# Antibody Fv variants against a DUF4907 domain-containing protein

Target, a DUF4907 domain-containing protein from Bacteroidota: MKQQTLFFIILIVTSTSIFKLYNNTNHNYSLKTFKVNNGWGYSIYKKEKLIIKQEIIPSIQSKRSFTTEKEAVVIAKLMIEKLKNNKIPSISYKELQLNGINL

Starting Fv, numbered sequentially along each chain: VH: EVQLVQSGAEVKKPGSSVKVSCKASGGSFEFVLISWVRQAPGQGLEWMGGIIPVLGITNYAQKFQGRVTITADESTSTAYMELSSLRSEDTAVYYCARLSLFINKNPAPSWGQGTLVTVSS VL: NFMLTQPHSVSESPGKTVTISCTRSSGDIRDNYVYWYQQRPGSAPTTVIYRGTERPSGVPDRFSGSIDSSSNSASLTISGLKTEDEADYYCQSWDWDAEQWVFGGGTKLTVL

All structures and effects here came from a prediction model and may not match real binding.

## VH Leu55Trp + VL Asp31His + VL Tyr33Leu

VH Leu55 grazed target Tyr29, Lys46 and Leu83. VL Asp31 hydrogen-bonded to the target backbone at Tyr93 and Lys94, and VL Tyr33 at Ser59. In silico, these swaps left affinity about unchanged, so the start remained the template. The pose shifted, and Trp55 packed against target Leu83 and Asn86, perhaps offsetting the lost VL bonds to the backbone.

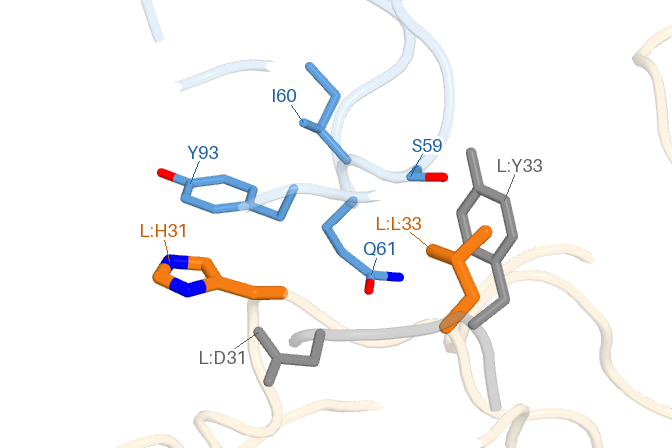
VL Tyr33Leu + Asp31His (old gray, new orange) near target Ser59, Gln61 and Tyr93 (blue), with the old binder overlaid on the new pose. These views use one predicted model apiece and draw its polar contacts as dashes; the text counts only contacts that most of the models share.

## VH Ile52Phe

Ile52 rested on target Ile88. This mutant's predicted affinity improved greatly, making it the template. Phe52 reached target Leu83, on a helix, while VH Val54 and Leu55 gained target Ile51. The larger ring probably seated the loop better on this hydrophobic patch.

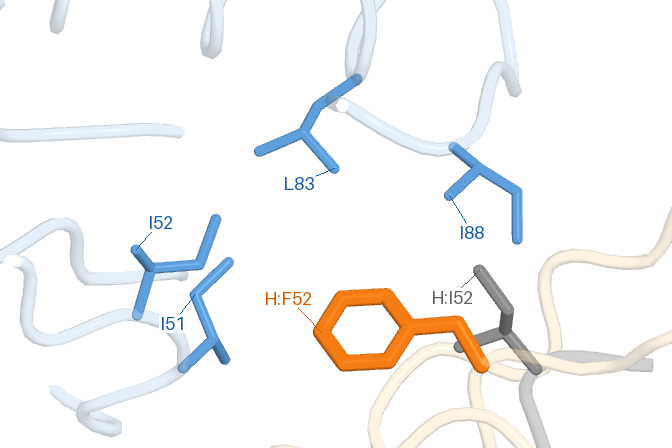
VH Ile52Phe with target Ile51, Ile52, Leu83 and Ile88.

## VH Phe31Ser + VH Phe102Asn + VL Trp96Ser

Phe31 covered target Leu50 through Ile52, Phe102 touched target Ile52, Met79 and Pro89, and Trp96 met target Glu95. The computed verdict was improved binding, and all three swaps were kept. Ser31 hydrogen-bonded to the target backbone at Ile51 and Lys53, and Asn102 at Lys53 and Glu55, while Ser96 made little contact. Small polar residues may suit this strand's exposed backbone, though no swap was isolated.

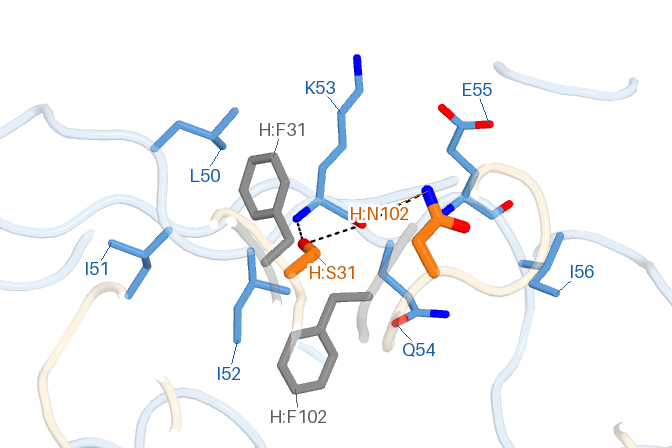
VH Phe102Asn + Phe31Ser along target Leu50 through Ile56.

## VH Asn59Tyr

Asn59 lay against target Ile88. Modelled binding deteriorated, and the template stood. Tyr59 still touched that residue, but VH Leu33 lost it, suggesting that the rigid ring crowded its neighbours.

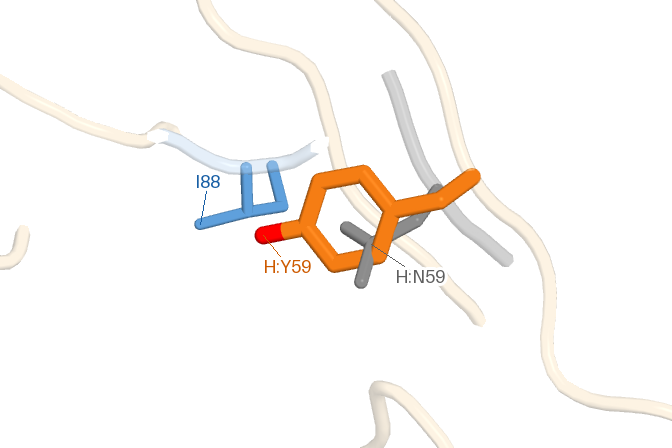
VH Asn59Tyr beside target Ile88.

## VH Ser31Asp

Ser31 hydrogen-bonded to the target backbone at Ile51 and Lys53. The prediction showed no real change from the template, which was retained. Asp31 lost both bonds, so they were apparently dispensable.

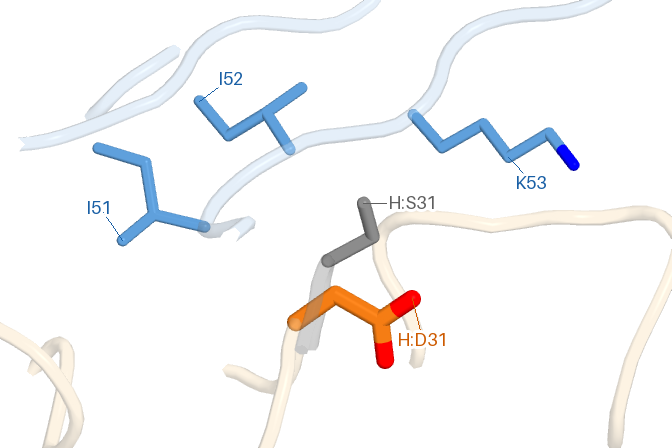
VH Ser31Asp near target Ile51, Ile52 and Lys53.

## VH Glu30Asp + VL Asn32Pro + VL Tyr33Val

Glu30 touched target Leu50, Asn32 skimmed target Ser59, Ile91 and Ser92, and Tyr33 bonded to the target backbone at Ser59 and Ile60. In silico, the swaps lowered affinity and were dropped. Asp30 formed a salt bridge with target Lys49, while Pro32 and Val33 packed against target Ser59. Losing the tyrosine's hydrogen bonds may have hurt, but the swaps' effects could not be separated.

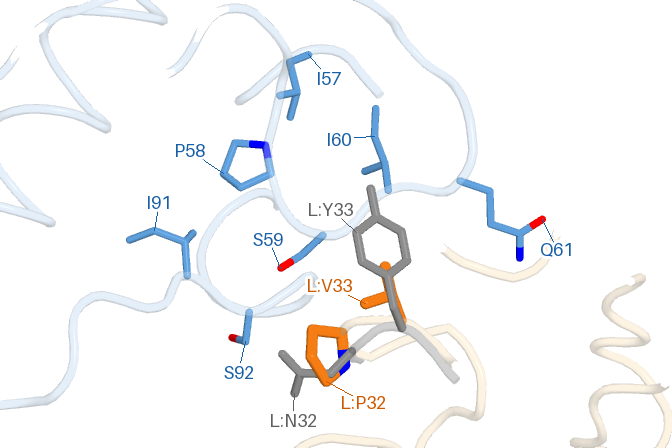
VL Tyr33Val + Asn32Pro near target Ser59, Ile60, Ile91 and Ser92.

## VL Asp31Glu

Asp31 held the target backbone at Tyr93 and Lys94. Predicted affinity was on par with the template, so Asp stayed. Glu31 kept those bonds and added one to target Ser92, perhaps too exposed to solvent to help.

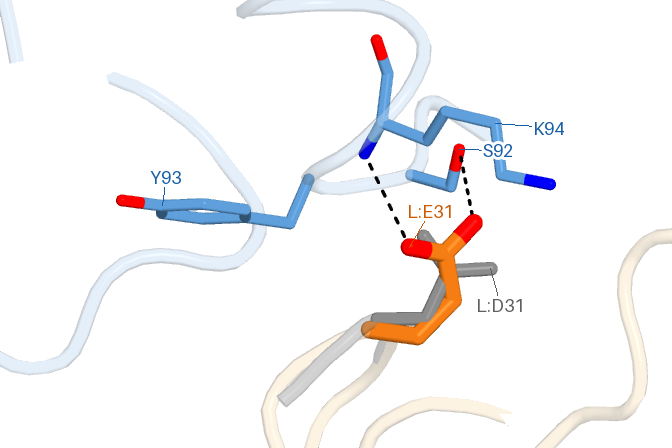
VL Asp31Glu with target Ser92, Tyr93 and Lys94.

## VH Asn104Glu

Asn104 hydrogen-bonded to target Glu55 and touched target Ile56. The model's verdict was unchanged binding, and the swap was set aside. Glu104 packed against both without the hydrogen bond, suggesting a tolerant position even beside another acid.

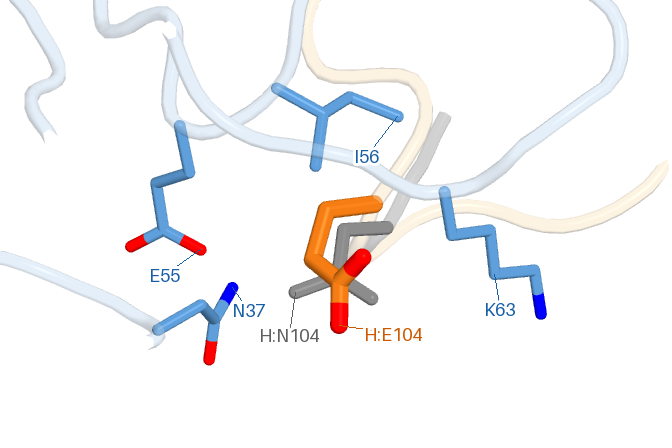
VH Asn104Glu near target Glu55, Ile56 and Lys63.

## VH Ser31Gly + VH Phe52Tyr + VL Glu99Ala

Ser31 bonded to the target strand, Phe52 sat among target Ile52, Leu83 and Pro89, and Glu99 paired with target Lys87. Predicted binding deteriorated sharply, and the mutant was discarded. Gly31 lost the strand bonds and Ala99 the salt bridge. Tyr52 bonded to the backbone of target Ile51 but left target Ile52 and Leu83. A hydroxyl may fit that greasy patch poorly, though any of the swaps could have contributed.

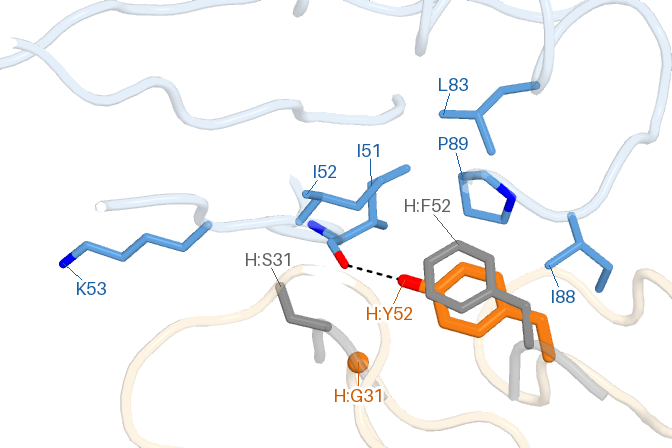
VH Phe52Tyr + Ser31Gly with target Ile51, Ile52, Leu83 and Pro89.

## VH Asn59Met

Asn59 contacted target Ile88. This mutant was computed to match the template and did not replace it. Met59 kept the contact, and its flexible chain presumably fitted more easily than tyrosine's ring had.

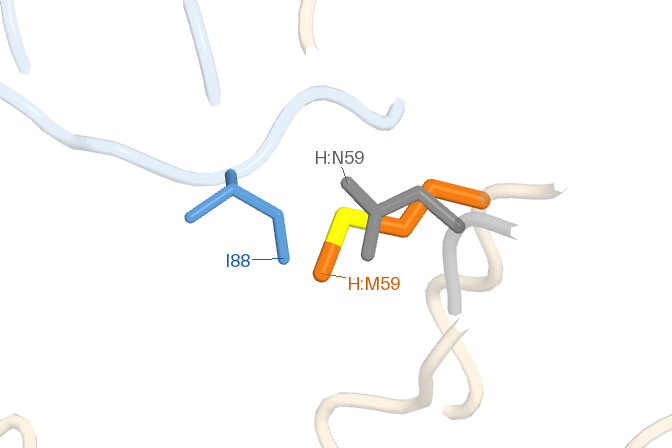
VH Asn59Met beside target Ile88.

## VH Leu33Val

Leu33 packed against target Ile88 and Pro89. In silico, the swap hardly altered affinity and was not kept. The shorter Val33 lost the proline, but VH Ile57 gained target Leu83 and Ile88, possibly compensating.

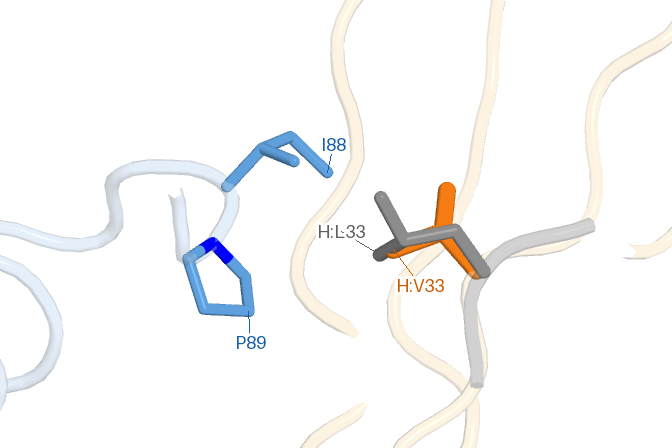
VH Leu33Val with target Ile88 and Pro89.

## VH Ile103Ser

Ile103 only brushed target Ile56. Predicted affinity improved over the template, and this mutant replaced it. Ser103 made a backbone-to-backbone hydrogen bond with target Lys53, touched target Gln54 and bonded to the backbone of target Glu55. A smaller, polar side chain likely let the loop lie closer along the strand.

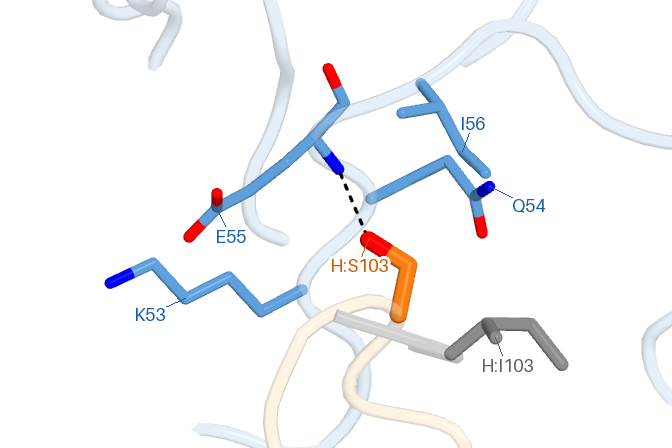
VH Ile103Ser along target Lys53 through Ile56, with the old binder overlaid on the new pose.

## VH Ile57Thr

Ile57 spanned the target loop at Asn86, Lys87 and Ile88. The computed verdict was reduced binding, so Ile stayed. Thr57 reached only target Asn86, probably being too short and polar to cover the loop.

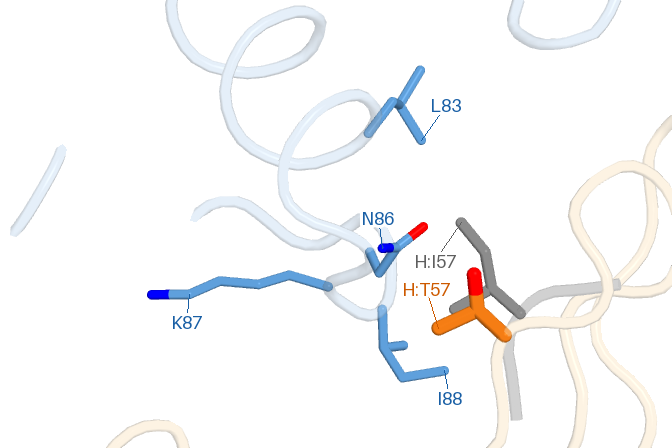
VH Ile57Thr near target Leu83, Asn86, Lys87 and Ile88.

## VH Leu33Phe + VL Glu54Gly + VL Ser96Arg

Leu33 sat on target Ile88 and Pro89, Glu54 formed a salt bridge with target Lys63, and Ser96 grazed target Ser92. Modelled binding deteriorated severely, and the template stood. Phe33 lost the proline and Gly54 the bridge. Arg96 paired with target Glu95 but lay near positively charged target Lys82. Crowding and poorer charge matching were both plausible causes.

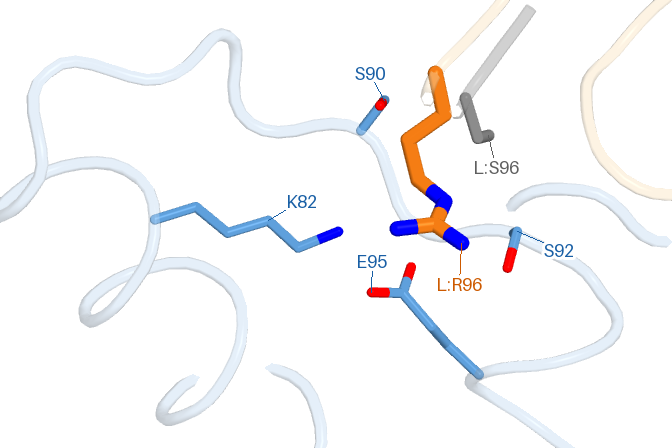
VL Ser96Arg near target Lys82, Ser92 and Glu95.

## VH Leu33Ile

Leu33 touched target Ile88 and Pro89. The prediction registered no real change from the template, which kept Leu. Ile33 held both contacts, consistent with a site that accepts various aliphatic shapes.

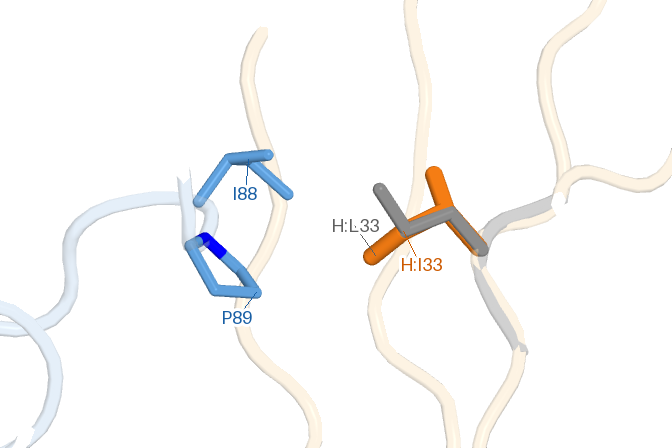
VH Leu33Ile with target Ile88 and Pro89.

## VL Tyr33Leu

Tyr33 lay on target Pro58 and Ser59, hydrogen-bonding to the latter's backbone. In silico, the swap lowered affinity and was rejected. Leu33 packed along target Ser59 through Gln61 without that bond, a likely cause. In the first mutant, the accompanying swaps or shifted pose may have masked this cost.

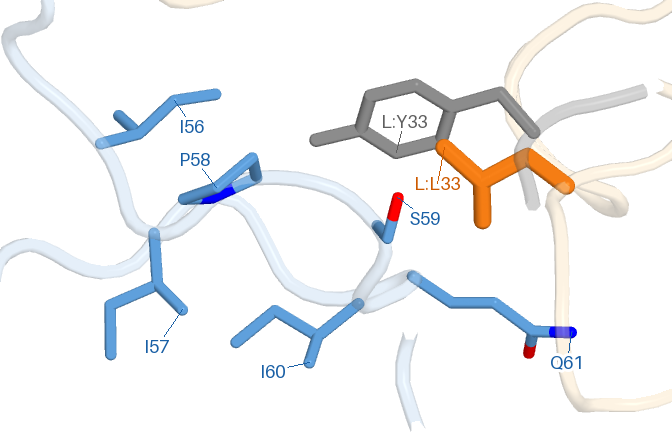
VL Tyr33Leu along target Ile56 through Gln61.

## What this target wants from a binder

The best design, predicted to bind far better than the start, carried VH Phe31Ser + VH Ile52Phe + VH Phe102Asn + VH Ile103Ser + VL Trp96Ser: VH: EVQLVQSGAEVKKPGSSVKVSCKASGGSFESVLISWVRQAPGQGLEWMGGIFPVLGITNYAQKFQGRVTITADESTSTAYMELSSLRSEDTAVYYCARLSLNSNKNPAPSWGQGTLVTVSS VL: NFMLTQPHSVSESPGKTVTISCTRSSGDIRDNYVYWYQQRPGSAPTTVIYRGTERPSGVPDRFSGSIDSSSNSASLTISGLKTEDEADYYCQSWDSDAEQWVFGGGTKLTVL

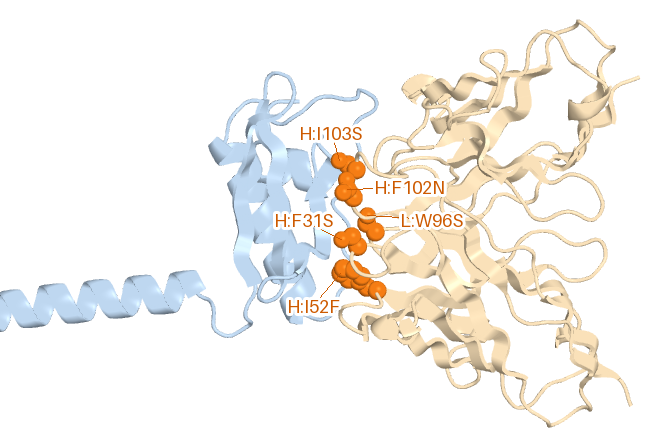
The final complex, with the target pale blue, the binder pale orange and side chains changed from the start as orange spheres.

The predictions favored hydrophobic cover over target Ile51, Leu83, Ile88 and Pro89: Phe at VH 52, Ile at VH 57 and an aliphatic residue at VH 33. Along the target backbone from Leu50 to Glu55, they favored small polar residues, most clearly Ser at VH 103, with VH Ser31 and Asn102 supported only as part of a group. VL Tyr33 was worth keeping for its contact with target Ser59. So, less certainly, were the salt bridges from VL Glu54 and Glu99 to target Lys63 and Lys87.

They argued against Tyr at VH 59, Thr at VH 57 and aliphatic replacements for VL Tyr33. Tyr at VH 52, Phe at VH 33 and Arg at VL 96 also looked risky, though each appeared only alongside other swaps.